# Tuning an antibody Fv against a Kaiserbacteria toxin

The target is a toxin from Candidatus Kaiserbacteria.

Target sequence: MRWPFTGLRIEWSEEKNLKLIRARGVSFDDVVRAIEEDQFIDLIPHWDERKYSHQKAIVVLLNGYIHVVPCVVDKEKVFFKTIFPSRKIAQKYLSNS

Starting Fv, numbered sequentially along each chain: VH: QVQLQQSGPEVVKPGASVKMSCKASGYTFTDYYLHWVRQKPGQGLDWIGYINPADGMTDYDEKFKGKATLTSDTSTSTAYMELSSLRSEDTAVYYCARNLVPRQPFTAFEYWGQGTLVTVSS VL: DIVMTQSPDSLAVSLGERVTMNCKSSQSLKLNKKSKDYLAWYQQKPGQSPKLLIYWASTRASGVPDRFSGSGSGTDFTLTISSVQAEDVAVYYCQQYLYSFTFGGGTKLEIK

Predicted structure:
């Protein structure tokens, strides 16, 4: 899938990035690499659209499993909020094989 | 020597809650997810959920949402499971188990606690 | 949800015999066509907690005797004990860890 936000900056909290590396073994840099290498899986609306209608979620394969990256998109940037492994999203994509 | 030492057996009445513990030793507690598994008398194994002690992230099987609550205390290297609104069918042995690989919840369960028997009896 | 079906429910064999037992999943246990199979086997002896034997369908866990082996891929998996010993009396469970961590119903192994 092609990245639709080519004109926008990608940003995140470096404090959060360091916590993700320590706790989950993944980084926002890994997500950027997946985007640059055309290896992210999907870009979907946030699962809680009533609470987070302005947010999107990036679906990527990291460390051999499906992860979800909630992000906020505005006119200038895409802000990565977090990264978590998702068995529910994995279930959706596995049903297509 | 990796060890998961679970709290002792509990006998409780229907409607009560119970909180059991799983104390880890022999490894860095925050490096690995911990899972909880139920085994009813004479039956197989049911996955309940997991917790990442590093940041408190949890996930639960659907049938245990609202029933089980997983927490941990990094200062004591101890994970906890609280079961609420107990019924006779909740009588079981409850195990904690650790993943094979650091920071990876979707792997096999390499180390298991000895189990905590919960008996729900009127 | 992925259903894990084990067969037979129980079996009794003589010491030294070769034993096979089967585990079938209701869907593939691969994340994608190139991934490993998210399948483990556990041994539970009477009165004990489960012990990991095999993971990724065929990888033997540390300290597990080489008479235990796992095979299969996709939806069909086999645990083999090449020469059964008295201490192998147990219930054997397969488990998927692809996304719902379901266990099979178990195969009980007894010695004649």
């Amino acid at each position: 899938m092609r990245w639709p936000f080519t004109g926008l900056r990608i940003e995140w909290s470096e404090e959060k990035n360091l916590k993700l590396i320590r706790a989950r073994g993944v980084s926002f840099d890994d997500v950027v690499r997946a985007i640059e290498e055309d290896q992210f899986i999907d870009l979907i609306p946030h699962w809680d659209e009533r609470k987070y209608s302005h947010q999107k979620a990036i679906v990527v394969l990291l460390n051999g499993y499906i992860h979800v990256v909630p992000c906020v998109v505005d006119k200038e940037k895409v802000f990565f909020k977090t990264i978590f492994p998702s068995r529910k999203i994995a279930q959706k994509y596995l049903s297509n094989s | 020597q990796v060890q998961l030492q679970q709290s002792g057996p509990e006998v409780v009445k229907p409607g009560a809650s119970v909180k059991m513990s799983c104390k880890a030793s022999g490894y860095t507690f925050t490096d690995y997810y911990l899972h909880w598994v139920r085994q009813k008398p004479g039956q197989g194994l049911d996955w309940i959920g997991y917790i990442n002690p590093a940041d408190g992230m949890t996930d639960y099987d659907e049938k245990f949402k609202g029933k089980a609550t997983l927490t941990s205390d990094t200062s004591t290297s101890t994970a906890y499971m609280e079961l609420s609104s107990l019924r006779s069918e909740d009588t079981a042995v409850y195990y904690c188990a650790r993943n094979l690989v650091p920071r990876q919840p979707f792997t096999a369960f390499e180390y298991w606690g000895q189990g905590t028997l919960v008996t729900v009896s009127s | 949800d992925i259903v894990m079906t084990q067969s037979p429910d129980s079996l009794a064999v003589s010491l030294g015999e070769r034993v096979t037992m089967n585990c079938k999943s209701s869907q593939s246990l691969k994340l994608n066509k190139k991934s490993k199979d998210y399948l483990a086997w556990y041994q539970q002896k009477p009165g004990q907690s489960p012990k990991l034997l095999i993971y990724w369908a065929s990888t033997r866990a540390s300290g597990v005797p080489d008479r235990f082996s796992g095979s299969g891929s996709g939806t069909d998996f086999t645990l083999t004990i090449s020469s059964v010993q008295a201490e192998d009396v147990a219930v054997y469970y397969c488990q998927q860890y692809l996304y719902s961590f379901t266990f099979g119903g178990g195969t009980k192994l007894e010695i004649k």

Every structure here is modelled, and every binding outcome is a prediction drawn from those models, not a measurement.

## CDR-H3 and CDR-L1

What does heavy P105D do to binding?

It is predicted to weaken binding greatly. Heavy Pro105 has no lasting target contact, yet with aspartate there the complex cannot be modelled reliably. Proline may hold CDR-H3 in shape, or a charge may be unwelcome here. The starting design remains the current lead.

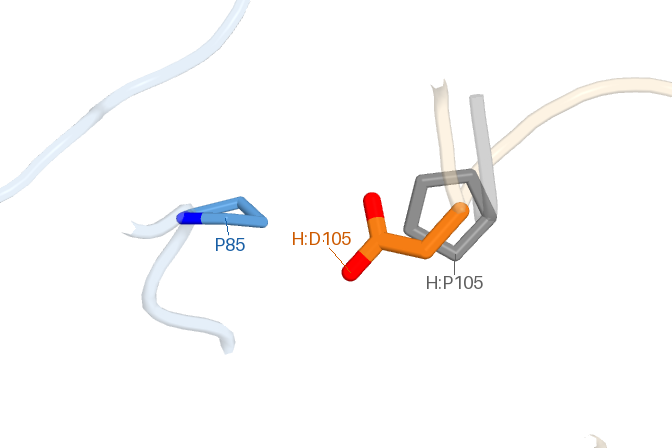
Heavy P105D near target Pro85, with the old side chain gray, the new one orange and the target blue. Only one of the repeated predictions is pictured each time, with dashes for its possible hydrogen bonds; a bond that most other predictions lack is treated as absent in the text.

How does light L31I fare?

This candidate is predicted to bind more tightly and becomes the current lead. Light Leu31 rests against target Tyr65, Ile66 and Leu94, whereas isoleucine meets Leu61, Tyr65 and Ile66. Branching closer to the backbone may fit this hydrophobic patch better.

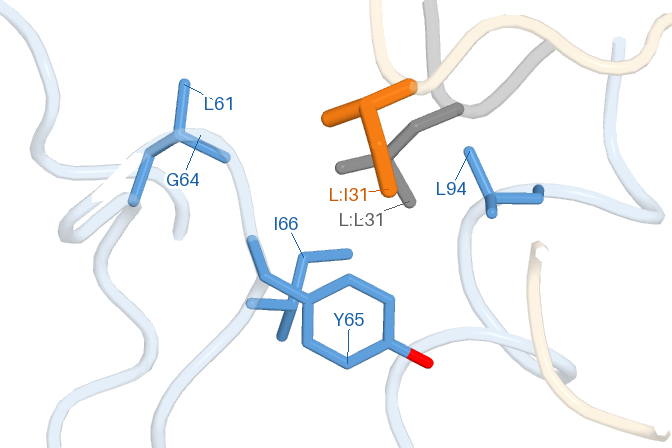
Light L31I among target Leu61, Gly64, Tyr65, Ile66 and Leu94.

## CDR-H2 and CDR-L3

What follows from heavy M57W + D59E?

The pair is expected to reduce affinity. Heavy Met57 only grazes target Arg24 and Pro85, while tryptophan leans on target Phe84. Heavy Glu59 keeps the salt bridge to target Arg87 but loses aspartate's packing against it, and light Tyr99 loses target Leu94. The larger side chains may shift the fit, though their effects cannot be separated.

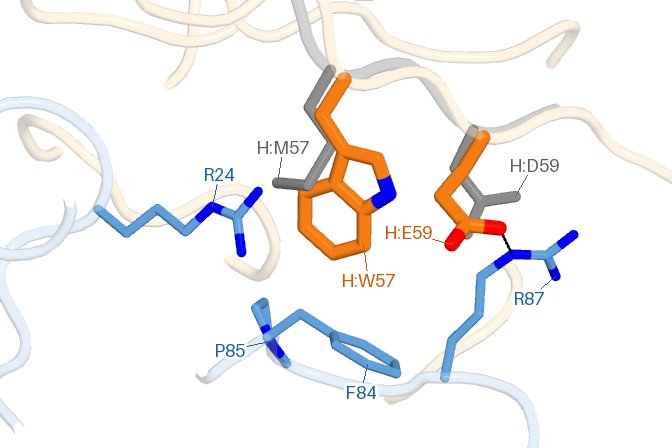
Heavy M57W + D59E with target Arg24, Phe84, Pro85 and Arg87.

Where does light L98M place?

It comes out behind in the prediction. Both residues make a backbone hydrogen bond to target Tyr65 and touch target Leu94, which light Ile31 now reaches too. The contacts do not explain the decline.

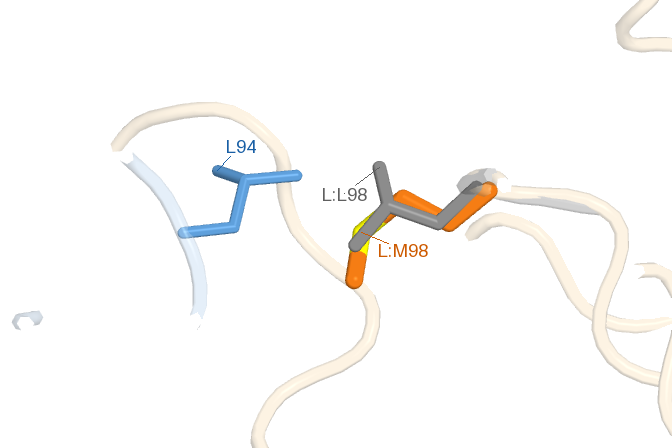
Light L98M beside target Leu94.

What is the effect of heavy N52A?

The mutation is predicted to weaken binding. Heavy Asn52 hydrogen-bonds to the backbone of target Ala23, whereas alanine has no amide and makes no stable contact. Losing that bond probably outweighs the contact light Ile31 gains with target Leu94.

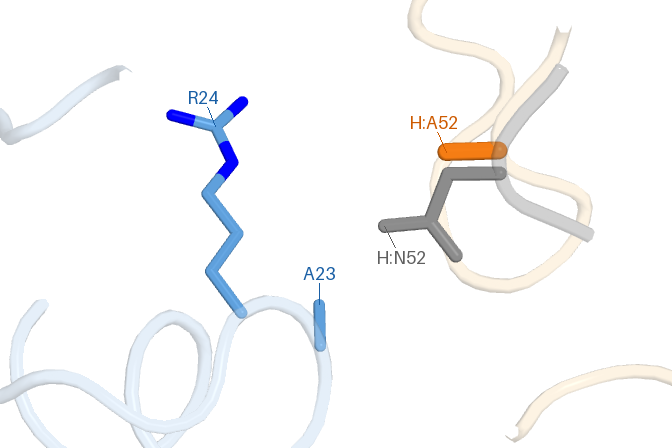
Heavy N52A near target Ala23 and Arg24.

## Around target Tyr65 and Arg87

How does heavy F106K + light Y38W compare with the current lead?

It is predicted to bind far more weakly, and no dependable binding geometry emerges. In the lead, heavy Phe106 lies against target Tyr65, Pro85 and Arg87, while light Tyr38 touches target Tyr65 and hydrogen-bonds to the Gly64 backbone. Lysine could repel Arg87 and tryptophan could crowd the site, but neither is tested alone.

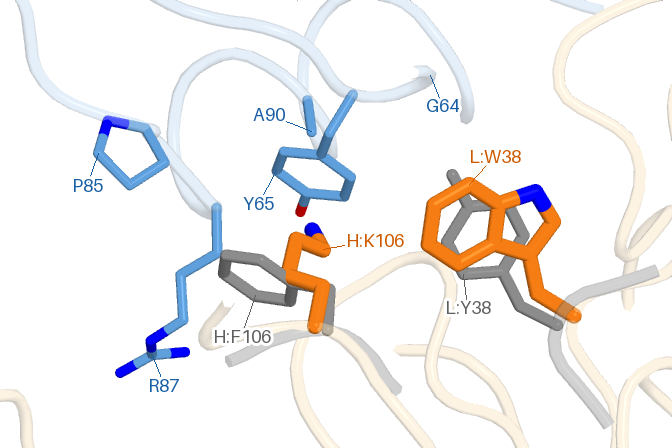
Heavy F106K + light Y38W laid onto the lead's pose, with target Gly64, Tyr65, Pro85, Arg87 and Ala90.

What happens with light I31L + L98D?

Affinity is expected to fall sharply, and the model leaves the Fv's placement uncertain. The candidate undoes the earlier gain at light position 31 and puts a carboxylate where light Leu98 met target Leu94. Burying a charge beside that leucine is a plausible further cost.

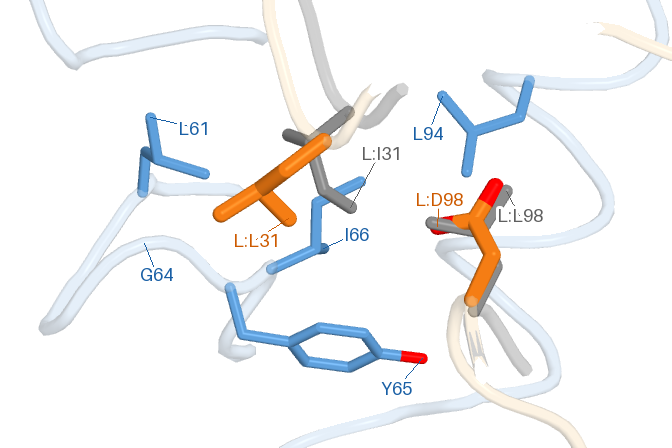
Light I31L + L98D laid onto the lead's pose, with target Leu61, Gly64, Tyr65, Ile66 and Leu94.

What comes of heavy D59W?

It comes out far behind in the prediction. Heavy Asp59 sits against target Arg87 and forms a salt bridge with it; with tryptophan, no trustworthy pose is found. Lost charge pairing and added bulk are both likely causes.

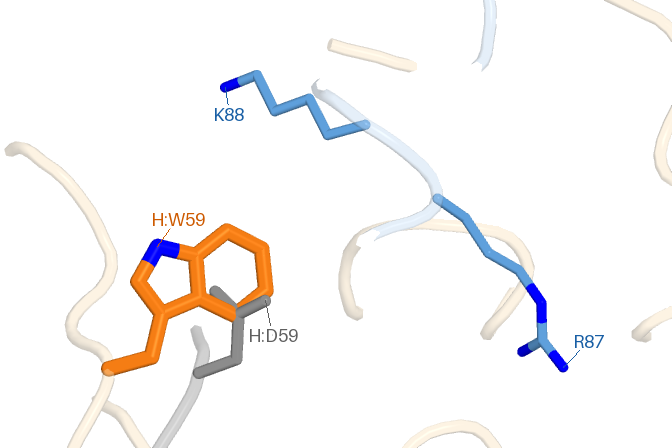
Heavy D59W near target Arg87 and Lys88.

## CDR-H2 at the target's Ala23 helix, and CDR-L1

Which way does heavy N52M + light N32S move binding?

These mutations are predicted to weaken it. Heavy Met52 touches target Ala23 but cannot reproduce asparagine's hydrogen bond, and light Ser32 loses a faint contact with target Leu61. Together with heavy N52A, this suggests the bond matters, although the light mutation may contribute.

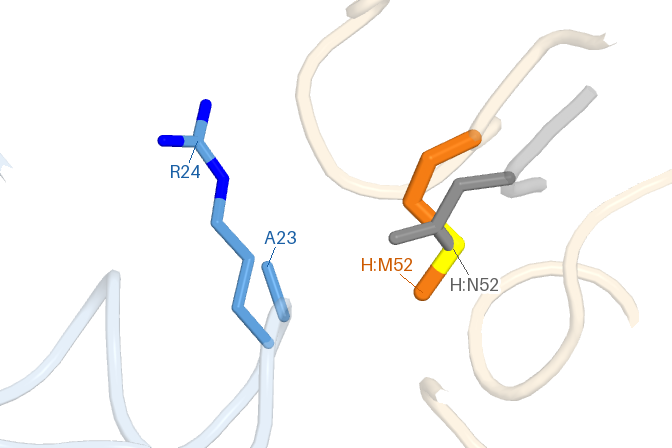
Heavy N52M beside target Ala23 and Arg24.

How does heavy A54L perform?

The candidate is predicted to bind more weakly. Leucine keeps alanine's contact with target Ala23 and adds Arg22, so lost contacts are not the explanation. Space against this helix may suit only a small side chain.

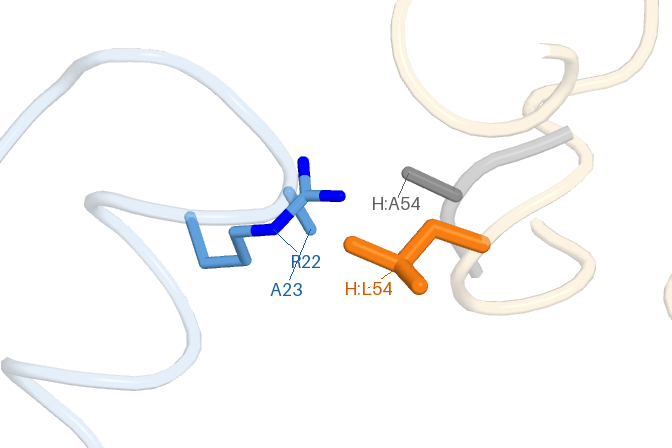
Heavy A54L with target Arg22 and Ala23.

What results from heavy D55E + heavy M57F + light I31F + light Y38F?

The set is expected to reduce affinity greatly. Heavy Glu55 retains the salt bridge to target Arg24 but leaves Ala23, heavy Phe57 loses methionine's faint contacts, and heavy Phe106 loses target Pro85. Light Phe38 still meets target Tyr65 but lacks the hydroxyl to bond with Gly64. Light Phe31 spreads farther than isoleucine, adding target Gly64, Ala90 and Leu94. That wider footprint does not rescue the candidate, and no single mutation can be blamed.

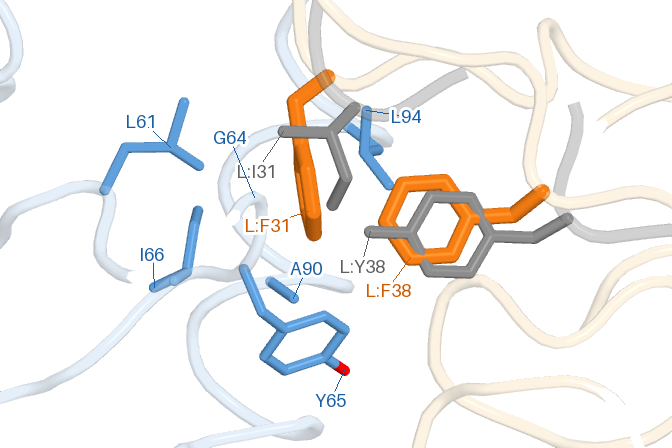
Light I31F + Y38F among target Leu61, Gly64, Tyr65, Ile66, Ala90 and Leu94.

## CDR-H3 and the interface margins

What does heavy Q104R bring?

Predicted binding is essentially unchanged, so the mutation is not kept. Arginine, like glutamine, only brushes target Asn63. New contacts of heavy Pro105 with target Pro85 and light Ile31 with target Leu94 bring no clear benefit.

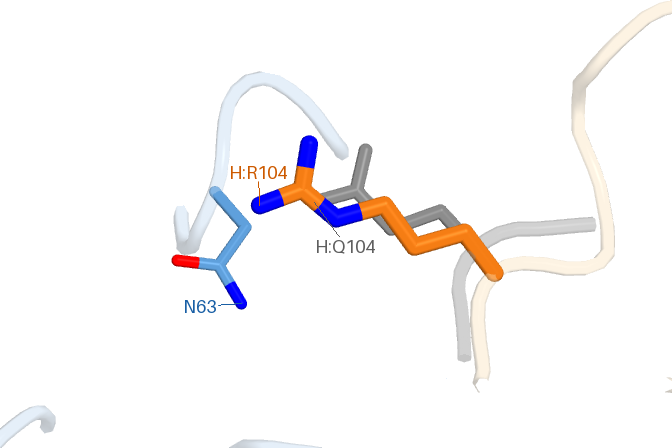
Heavy Q104R beside target Asn63.

How does heavy G56D + heavy R103K + heavy A108G + light Y38L fare?

The combination is expected to enhance affinity and becomes the current lead. Heavy Lys103 does what arginine did, hydrogen-bonding to the backbone of target Arg22 and lying along Ala23, Arg24 and Gly25. A positive charge generally suits the exposed carbonyls at such a helix end. Heavy positions 56 and 108 make no persistent contact before or after, and light Leu38 gives up tyrosine's contacts with target Gly64 and Tyr65. These contacts do not explain the gain, which belongs to the set as a whole.

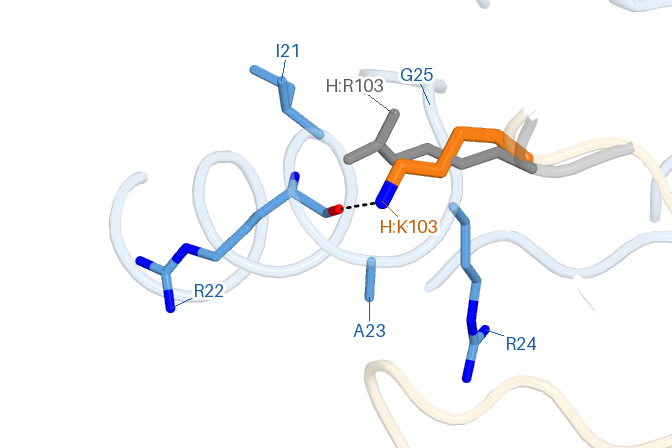
Heavy R103K with target Ile21 through Gly25.

What is the outcome of heavy L34M?

It comes out about level in the prediction, and the lead keeps leucine. Neither side chain at this CDR-H1 position engages the target consistently, which may be why the swap matters little.

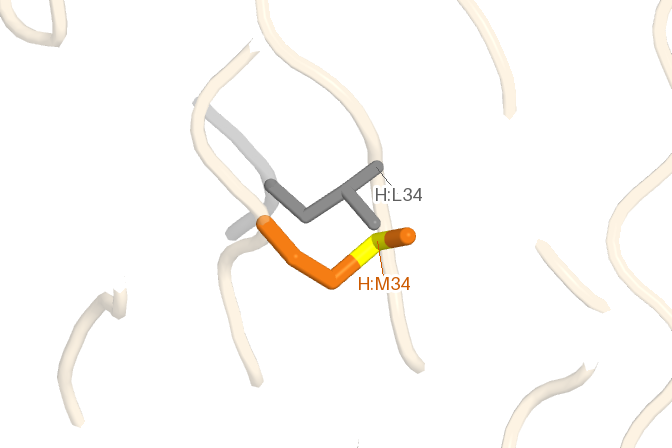
Heavy L34M, with no target residue close enough to draw.

Where does heavy Y33F + light Y97F place?

The pair is predicted to strengthen binding and is carried forward. Heavy Phe33 loses a glancing contact with target Pro85, while light Phe97 gains one with target Tyr65. Light Ile31 picks up target Leu61, and light Leu38 picks up target Tyr65. Meanwhile heavy Asp59, Lys103 and Phe106 lose packing against target Arg87, Ala23 and Pro85, respectively. Removing the hydroxyls may let the light chain settle onto the hydrophobic patch, but neither mutation is isolated.

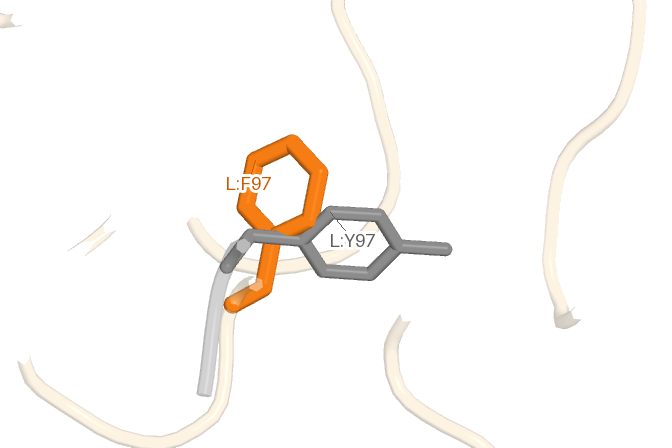
Light Y97F, with no target residue near enough to show.

## The whole interface

The best design carries heavy Y33F + G56D + R103K + A108G and light L31I + Y38L + Y97F. It is predicted to bind far more tightly than the starting Fv, with a confidently modelled interface.

Final sequence: VH: QVQLQQSGPEVVKPGASVKMSCKASGYTFTDYFLHWVRQKPGQGLDWIGYINPADDMTDYDEKFKGKATLTSDTSTSTAYMELSSLRSEDTAVYYCARNLVPKQPFTGFEYWGQGTLVTVSS VL: DIVMTQSPDSLAVSLGERVTMNCKSSQSLKINKKSKDLLAWYQQKPGQSPKLLIYWASTRASGVPDRFSGSGSGTDFTLTISSVQAEDVAVYYCQQFLYSFTFGGGTKLEIK

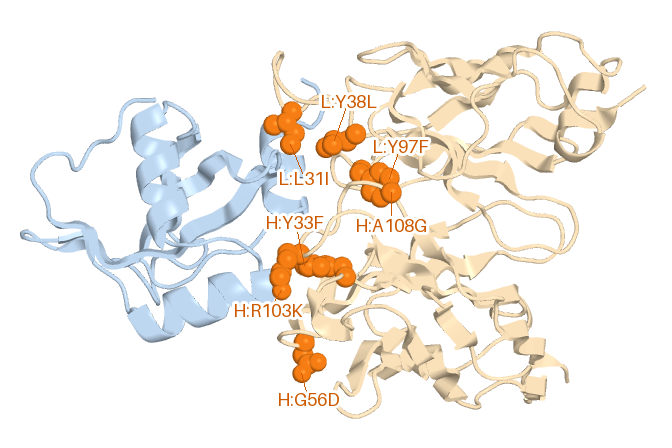
The final complex, with the target pale blue, the binder pale orange and side chains that differ from the start as orange spheres.

On the patch formed by target Leu61, Tyr65, Ile66 and Leu94, the predictions favor well-fitted hydrophobic side chains: isoleucine over leucine at light position 31, and leucine over methionine at light 98. Heavy Phe106 and light Leu38 also meet target Tyr65, while aromatic light Tyr99 lies along the target from Arg87 to Ser95.

Around target Arg22 to Gly25, they favor a hydrogen-bonding heavy Asn52 and a small heavy Ala54, accompanied by a long, positive side chain at heavy 103. Short acidic side chains answer the target's arginines, with heavy Asp55 pairing with Arg24 and heavy Asp59 with Arg87.

The predictions disfavor aspartate in place of heavy Pro105 and extra bulk at heavy 54 or 59. On evidence from combinations only, they also argue against aromatics at heavy 57 and charges at heavy 106 or light 98. Overall, they favor matched shape and chemistry over simply touching more of the target.